# Fitting a Helical Minibinder to an Antirestriction Protein

A binder for this site on an antirestriction protein from Enterobacterales must deal with mixed chemistry. Tryptophan, proline, valine and isoleucine lie among polar side chains and backbone groups. Covering nonpolar surface releases ordered water, but burying a polar group costs energy unless it finds a new partner.

The target sequence is: MKIASQNTTALSSATAPGNDQSRLVATLIPDEQRISFWPQHFGLIPQWVTLEPRVFGWMDRLCENYCGGIWNLYTLNNGGAFMAPEQDEDDDETWVLFNAMNGNRAEMSPEAAGIATCLMTYSHHACRTENYAMTVHYYRLRDYALQHPECSAIMRIID

The starting binder, a 92-residue minibinder, is: NRISIPGMSPEEFVEKLEKLIKVAERAVDNPTEETTNELIKELEKMGLDEVDPVSEIYANAIKTFLSEDNYELLSLLLAMFLRQLKSVLKQQ

Predicted complex (target, then binder):
């Protein structure tokens, strides 16, 4: 005998914000672990050894006034990883990026510029290698960028 | 942080790692099939690639680029591996 289970309406009437388990957190990699960052996180991707210089090359292309500096390395709690320029906490300087391929310009923090630059690098490397793991890294970082306060600027550059 | 190899004392590990670093330096200075194969042989003899996943990743990539005659990428990879080995030594 079937007991009536009519309690399904609560699922359709939920007005709460979306799924909060999607909150992404970046964790700074300590200095002693920096040297193994690329092989540890990207080592199964063809030609992963070129990723770091390609990130720097993309930053040079996107940001005319970029003149080097220290980059920090991060892991994401979704399994992604990236690097971005170091920025002093009391320095609110912004950089202007221009993507000649889509004609878009955006102003953003150095951290956001690093994210945009890594997304450009990861997507182009994924296309070049047709590699699933590289594509996964792209989307993991992209998900983080979608939650970033500077999401609009980042997405405008990588569009 | 610290890497150990079963049956090898910490002192013996440092000694073998210092030898491996010298072999790696020769490969970085003169990246040829001979110097690169010497590096891989010494790495495998020491067994570092069996206990350190990062060293295994480097070894596989070095063998791949060597077999493909891709000496531009091989040279870059050898320089990166040398820095990794020096980092391992510093942590001992």
């Amino acid at each position: 005998m079937k007991i009536a289970s009519q309690n399904t309406t609560a699922l359709s009437s939920a007005t709460a914000p979306g799924n909060d388990q999607s909150r992404l957190v970046a964790t700074l990699i300590p200095d002693e672990q920096r040297i193994s960052f690329w092989p540890q996180h990207f080592g199964l991707i063809p030609q992963w050894v070129t990723l770091e210089p390609r990130v720097f090359g993309w930053m040079d292309r996107l940001c005319e006034n970029y003149c080097g500096g220290i980059w920090n390395l991060y892991t994401l709690n979704n399994g992604g990883a990236f690097m971005a320029p170091e920025q002093d906490e009391d320095d609110d300087e912004t950089w202007v990026l221009f993507n000649a391929m889509n004609g878009n310009r955006a102003e953003m923090s150095p951290e956001a510029a690093g994210i945009a630059t890594c997304l450009m690098t990861y997507s182009h490397h994924a296309c070049r290698t047709e590699n699933y793991a590289m594509t996964v890294h792209y989307y993991r970082l992209r998900d983080y960028a979608l939650q970033h306060p500077e999401c609009s600027a980042i997405m405008r550059i990588i569009d | 942080n610290r890497i150990s190899i079963p049956g090898m004392s910490p002192e013996e590990f440092v000694e073998k790692l210092e030898k491996l670093i010298k072999v790696a330096e020769r490969a970085v200075d003169n990246p040829t099939e001979e110097t690169t194969n010497e590096l891989i042989k010494e790495l495998e003899k020491m067994g570092l690639d069996e206990v350190d996943p990062v060293s295994e990743i480097y070894a596989n990539a070095i063998k791949t680029f060597l077999s493909e005659d891709n000496y531009e990428l091989l040279s870059l990879l050898l320089a990166m591996f040398l820095r990794q080995l020096k980092s391992v030594l510093k942590q001992q």

All structures and effects described here come from computation rather than experiment.

The binder meets the target with its third and fourth helices. Helix 3 presents V54, I57, Y58 and F65, and helix 4 presents L73, L76, L77, M80, R83 and Q91. Each round makes one mutation in the parent sequence, meaning the best binder so far, and compares the variant with it.

## Round 1: Y to D at position 58

With Y changed to D at position 58, the predicted affinity for the target falls sharply. In the parent sequence, Y58 on helix 3 rests against target P39 and W48, whereas the variant cannot be placed reliably on the target. Aspartate removes the aromatic ring and brings a charge to a nonpolar surface, and both changes probably hurt.

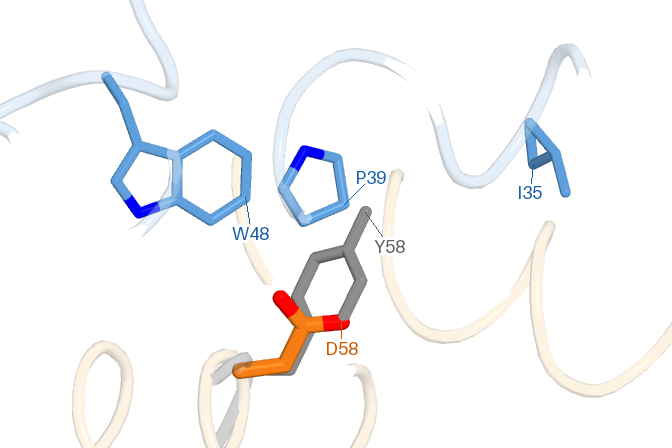
The Y to D mutation at position 58, laid onto the parent pose, with the old side chain in gray, the new one in orange and target I35, P39 and W48 in blue. Dashes in these pictures mark polar contacts in a single prediction; some don't hold up in repeat predictions, and the text doesn't count them.

## Round 2: I to M at position 57

With I changed to M at position 57, the variant's modelled grip is looser than before. I57, on helix 3, touches target P39, G43 and W48. Methionine contacts target W48 and V49 instead, and the binder sits differently. The longer, unbranched chain seems unable to reproduce the fit of isoleucine, despite being hydrophobic.

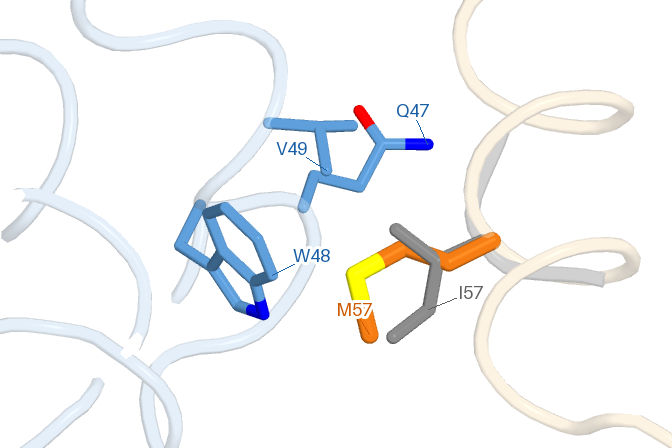
The I to M mutation at position 57, with the old binder laid onto the new pose, beside target Q47, W48 and V49.

## Round 3: I to N at position 57

If I becomes N at position 57, the computed verdict for binding is severe impairment. No dependable arrangement replaces the isoleucine contacts with target P39, G43 and W48. Asparagine is not far from isoleucine in size, so the likelier fault is polarity: its amide would give up water for a largely nonpolar surface.

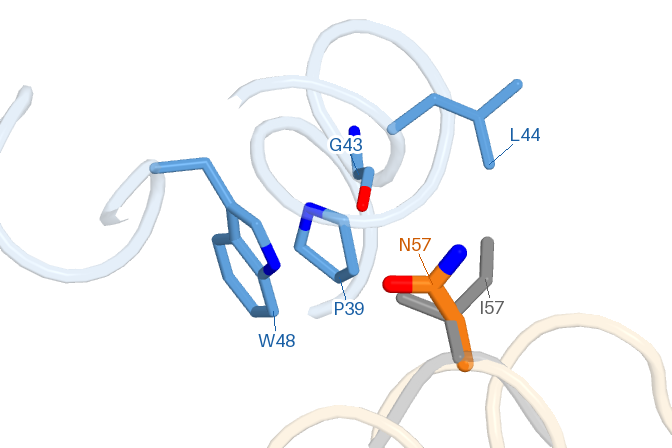
The I to N mutation at position 57, laid onto the parent pose, near target P39, G43, L44 and W48.

## Round 4: V to N at position 54

If V is changed to N at position 54, binding is expected to be far poorer. V54, on helix 3, lies against target P39, and the variant's placement is uncertain. A proline ring offers an amide no hydrogen-bond partner, which may explain the preference for valine.

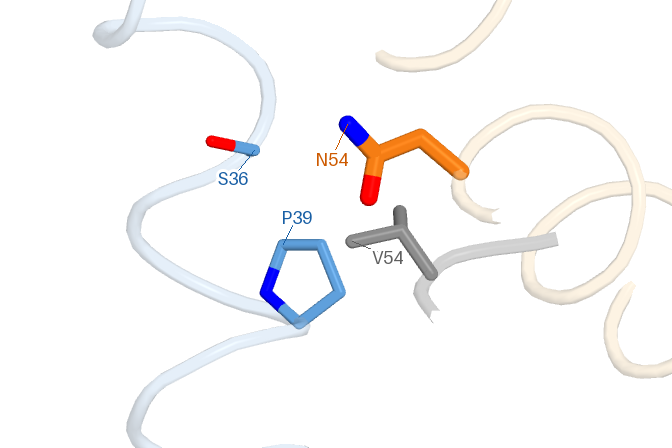
The V to N mutation at position 54, with target S36 and P39.

## Round 5: F to Y at position 65

The predicted effect of changing F to Y at position 65 is positive. F65, on helix 3, leans on target Q47 and V49. Tyrosine instead forms a hydrogen bond to the backbone of target Q47, while binder L73 loses contact with target T50. The added hydroxyl plausibly suits a spot where polar backbone is within reach. This variant becomes the parent sequence.

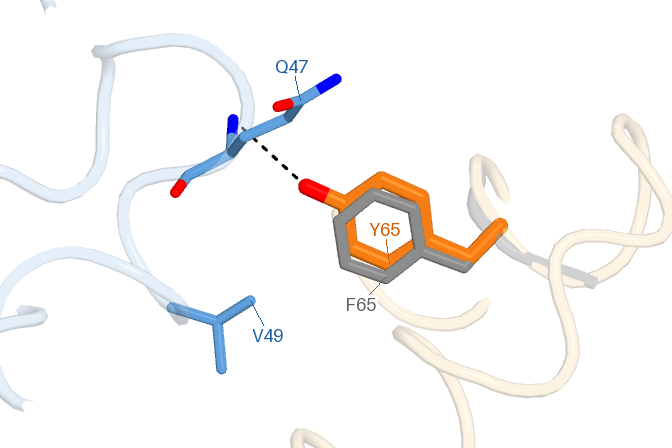
The F to Y mutation at position 65, with target Q47 and V49.

## Round 6: I to E at position 57

Carrying I to E at position 57, the binder is predicted to bind far worse than the parent sequence. No trustworthy complex emerges. In the place of isoleucine, glutamate would hold a charge against target P39, G43 and W48, none of which can neutralize it, and this is the probable cost.

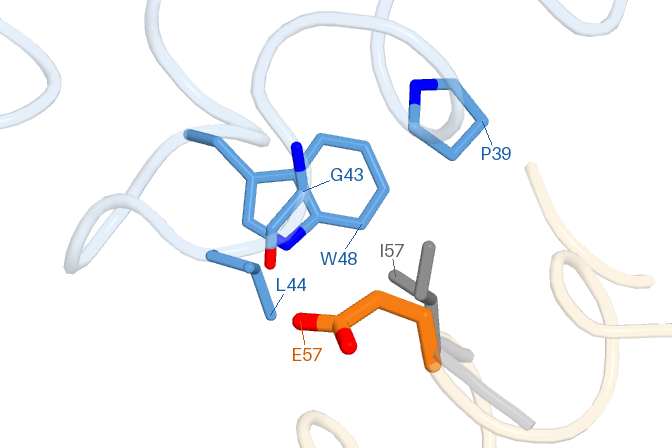
The I to E mutation at position 57, laid onto the parent pose, near target P39, G43, L44 and W48.

## Round 7: I to F at position 57

With I changed to F at position 57, the computed affinity drops steeply. The variant has no well-defined position on the target. Phenylalanine is amply hydrophobic, so the result suggests that its rigid ring is too bulky for the space isoleucine fills beside target P39, G43 and W48.

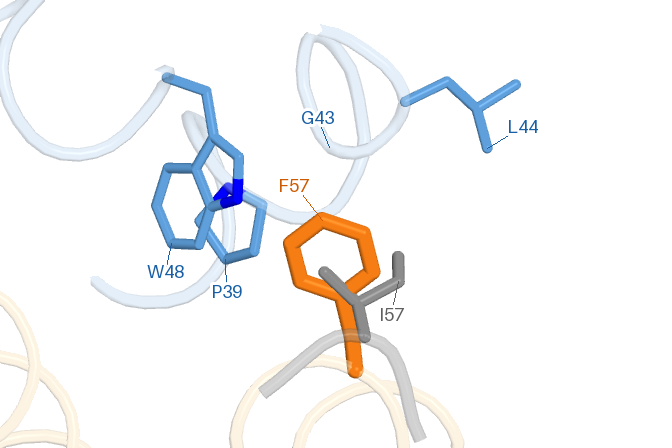
The I to F mutation at position 57, with target P39, G43, L44 and W48.

## Round 8: L to Y at position 77

With L changed to Y at position 77, the predicted grip is much looser than before. L77, on helix 4, sits against target W48 and V49, but the tyrosine variant cannot be positioned with confidence. Its larger side chain may crowd these residues and hold the helix away.

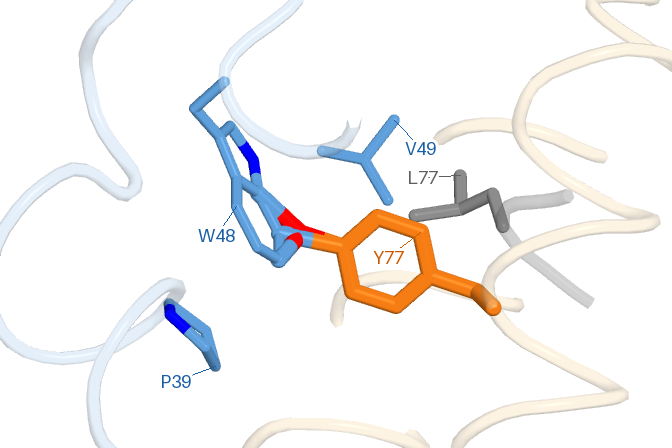
The L to Y mutation at position 77, with target P39, W48 and V49.

## Round 9: I to A at position 57

If I becomes A at position 57, the modelled verdict is a large impairment. Alanine still touches target P39, G43 and W48, and binder V54 and A61 gain contacts with target Q40 and W48, respectively. However, binder Y65 loses its hydrogen bond to target Q47, binder L73 leaves that same residue, and binder L76 leaves target V49. The interface appears to settle around the smaller side chain at the expense of contacts elsewhere.

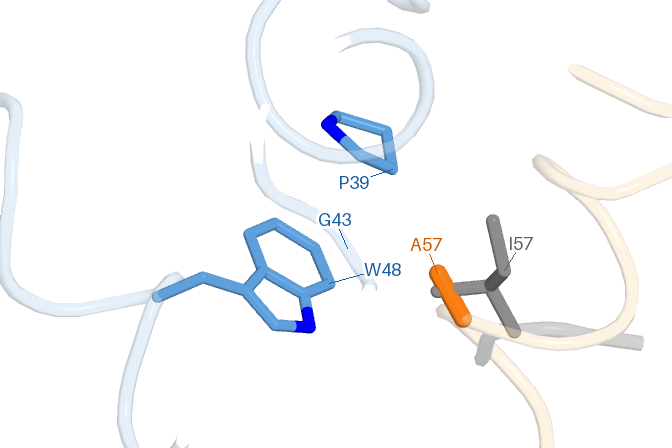
The I to A mutation at position 57, with target P39, G43 and W48.

## Round 10: Y to F at position 58

If Y is changed to F at position 58, binding is expected to be poorer. The ring still meets target P39 and W48. Elsewhere, binder V54 gains contact with target S36, while binder Q84 loses the hydrogen bond it makes to S36 in the parent sequence. The hydroxyl may help indirectly, although the contacts at position 58 do not show how.

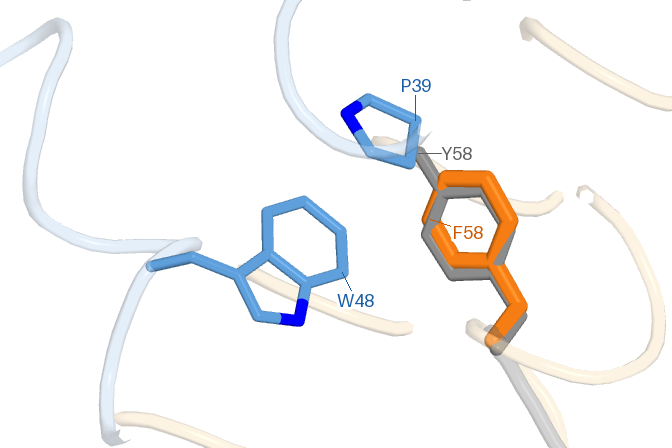
The Y to F mutation at position 58, with target P39 and W48.

## Round 11: L to W at position 76

The computed effect of changing L to W at position 76 is strongly negative. L76, on helix 4, contacts target V49, and with tryptophan there the model finds no convincing binding mode. The broad indole ring is probably more than this position can accommodate.

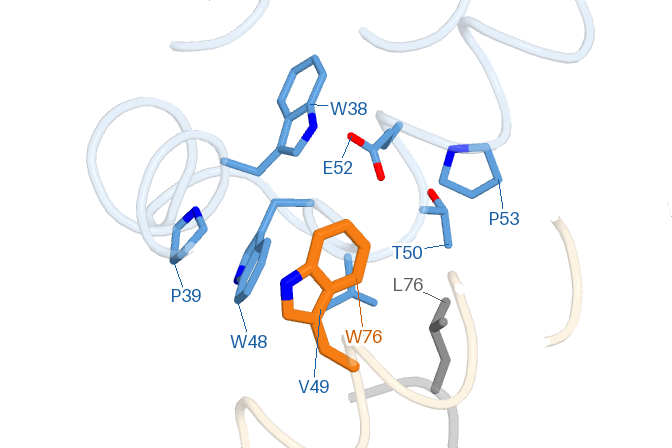
The L to W mutation at position 76, with target residues including W48, V49, E52 and P53.

## Round 12: I to V at position 57

Carrying I to V at position 57, the binder is predicted to bind much like the parent sequence. Valine preserves the contacts with target P39, G43 and W48. Like isoleucine, it is nonpolar and branches at the beta carbon, a combination that the other replacements lack and that seems to matter here. The parent sequence keeps I57.

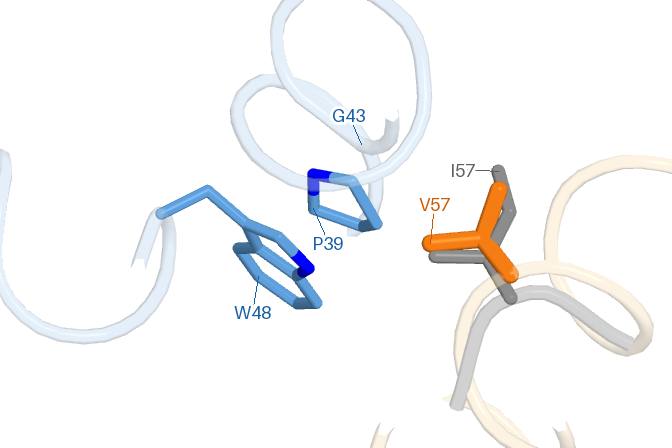
The I to V mutation at position 57, with target P39, G43 and W48.

## Round 13: L to R at position 76

With L changed to R at position 76, the modelled affinity holds about steady. Arginine maintains the contact with target V49, which binder L73 now also touches. Unlike tryptophan, arginine is slender and flexible, so its hydrocarbon segment may stand in for leucine while its charge stays in water. The mutation is not carried forward.

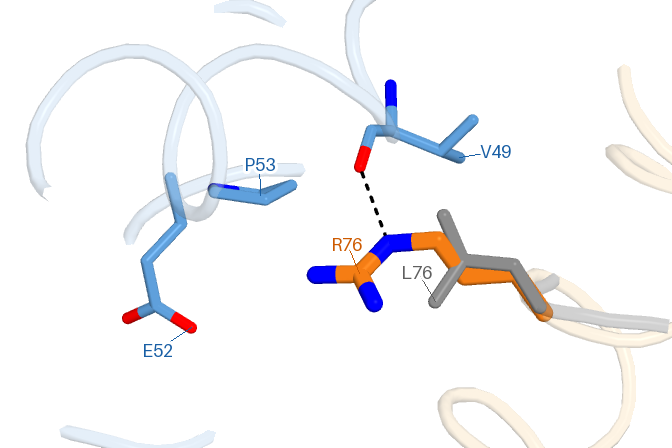
The L to R mutation at position 76, with target V49, E52 and P53.

## Round 14: Q to L at position 84

With Q changed to L at position 84, the predicted grip is hardly tighter or looser than before. This helix 4 position exchanges a hydrogen bond to target S36 for nonpolar contact with target I35, and binder V54 now touches S36. The gains and the loss apparently cancel, and the parent sequence is unchanged.

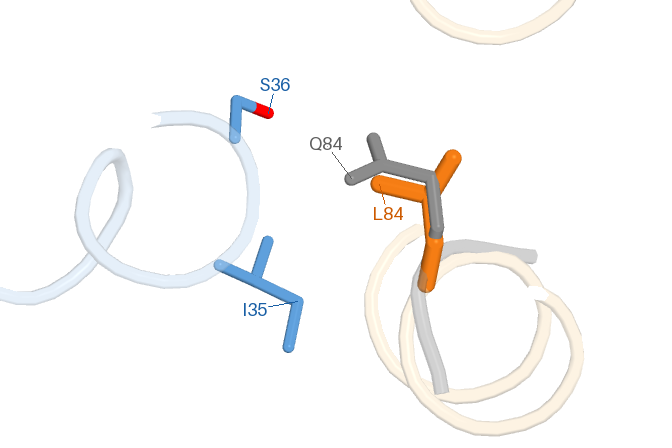
The Q to L mutation at position 84, with target I35 and S36.

## Round 15: Q to Y at position 84

If Q becomes Y at position 84, the computed verdict is improvement. Tyrosine also gives up the hydrogen bond to target S36 and lies against target I35. Because leucine reaches the same residue without benefit, the advantage may come from the broader face of the ring. Y84 joins Y65 in the parent sequence.

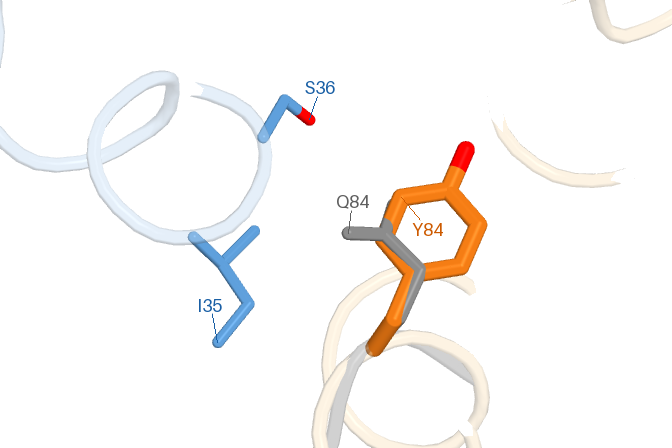
The Q to Y mutation at position 84, with target I35 and S36.

## Round 16: N to G at position 1

If N is changed to G at position 1, binding is expected to be comparable. N1, in a loop at the start of the binder, only grazes target E32 and Q33, and glycine makes no lasting contact. There is presumably little to lose here. The parent sequence retains N1.

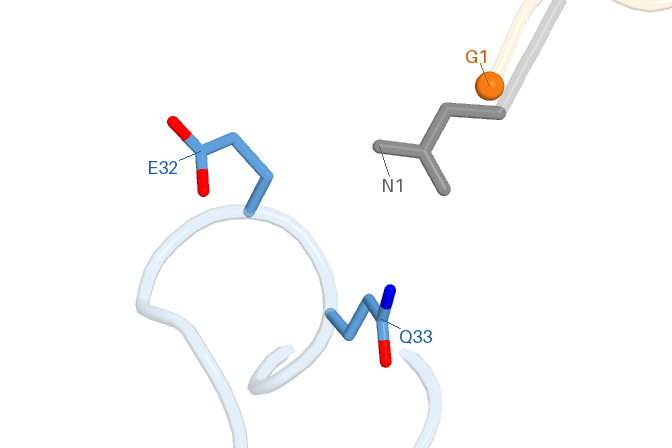
The N to G mutation at position 1, with target E32 and Q33.

## Round 17: L to A at position 77

The predicted effect of changing L to A at position 77 is positive. Leucine presses on target W48 and V49, whereas alanine merely brushes V49. Binder A61 now reaches target W48, and binder Y65 trades its hydrogen bond to target Q47 for contact with V49. Together with the poor result for tyrosine at position 77, this suggests that less bulk here lets helix 3 seat more closely. A77 is kept.

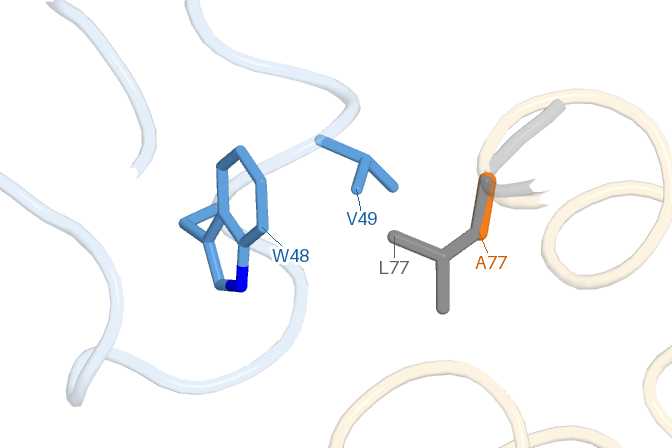
The L to A mutation at position 77, with target W48 and V49.

## The resulting design

The best design combines F to Y at position 65, L to A at position 77 and Q to Y at position 84. It is predicted to bind far better than the starting binder, and its interface is modelled with confidence.

Its sequence is: NRISIPGMSPEEFVEKLEKLIKVAERAVDNPTEETTNELIKELEKMGLDEVDPVSEIYANAIKTYLSEDNYELLSLALAMFLRYLKSVLKQQ

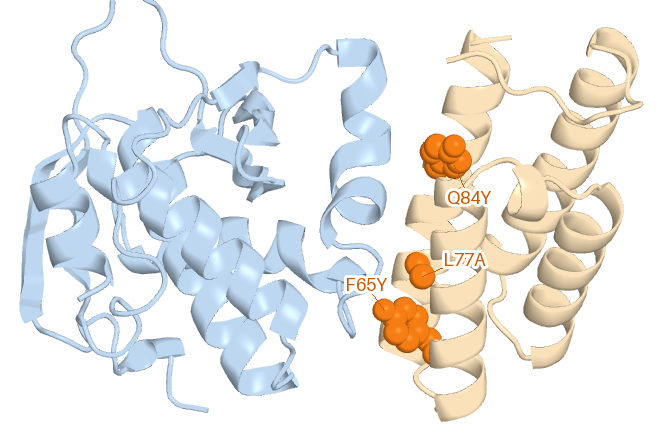
The whole final complex, with the target in pale blue, the binder in pale orange and the side chains that differ from the start as orange spheres.

## What this target wants from a binder

The predictions favor closely fitted nonpolar cover over target P39, W48 and V49. On binder helix 3, this means valine rather than asparagine at position 54, beta-branched isoleucine or valine at 57, and tyrosine at 58, with A61 also touching target W48. Tyrosine is favored at 65 too, although its hydrogen bond does not survive in the final model.

On helix 4, the predictions favor small alanine at 77, leucine or flexible arginine at 76, and tyrosine at 84 against target I35. Other binder residues make contacts but remain untested: L73 with target Q47, M80 with W48 and V49, S87 with I35, and Q91 through a hydrogen bond to the backbone of E32.

The predictions argue against amides or negative charges facing target P39, against a longer, bulkier or much smaller side chain at binder position 57, and against large rings at 76 and 77. At this site, they favor hydrophobic side chains whose size and shape match the available space.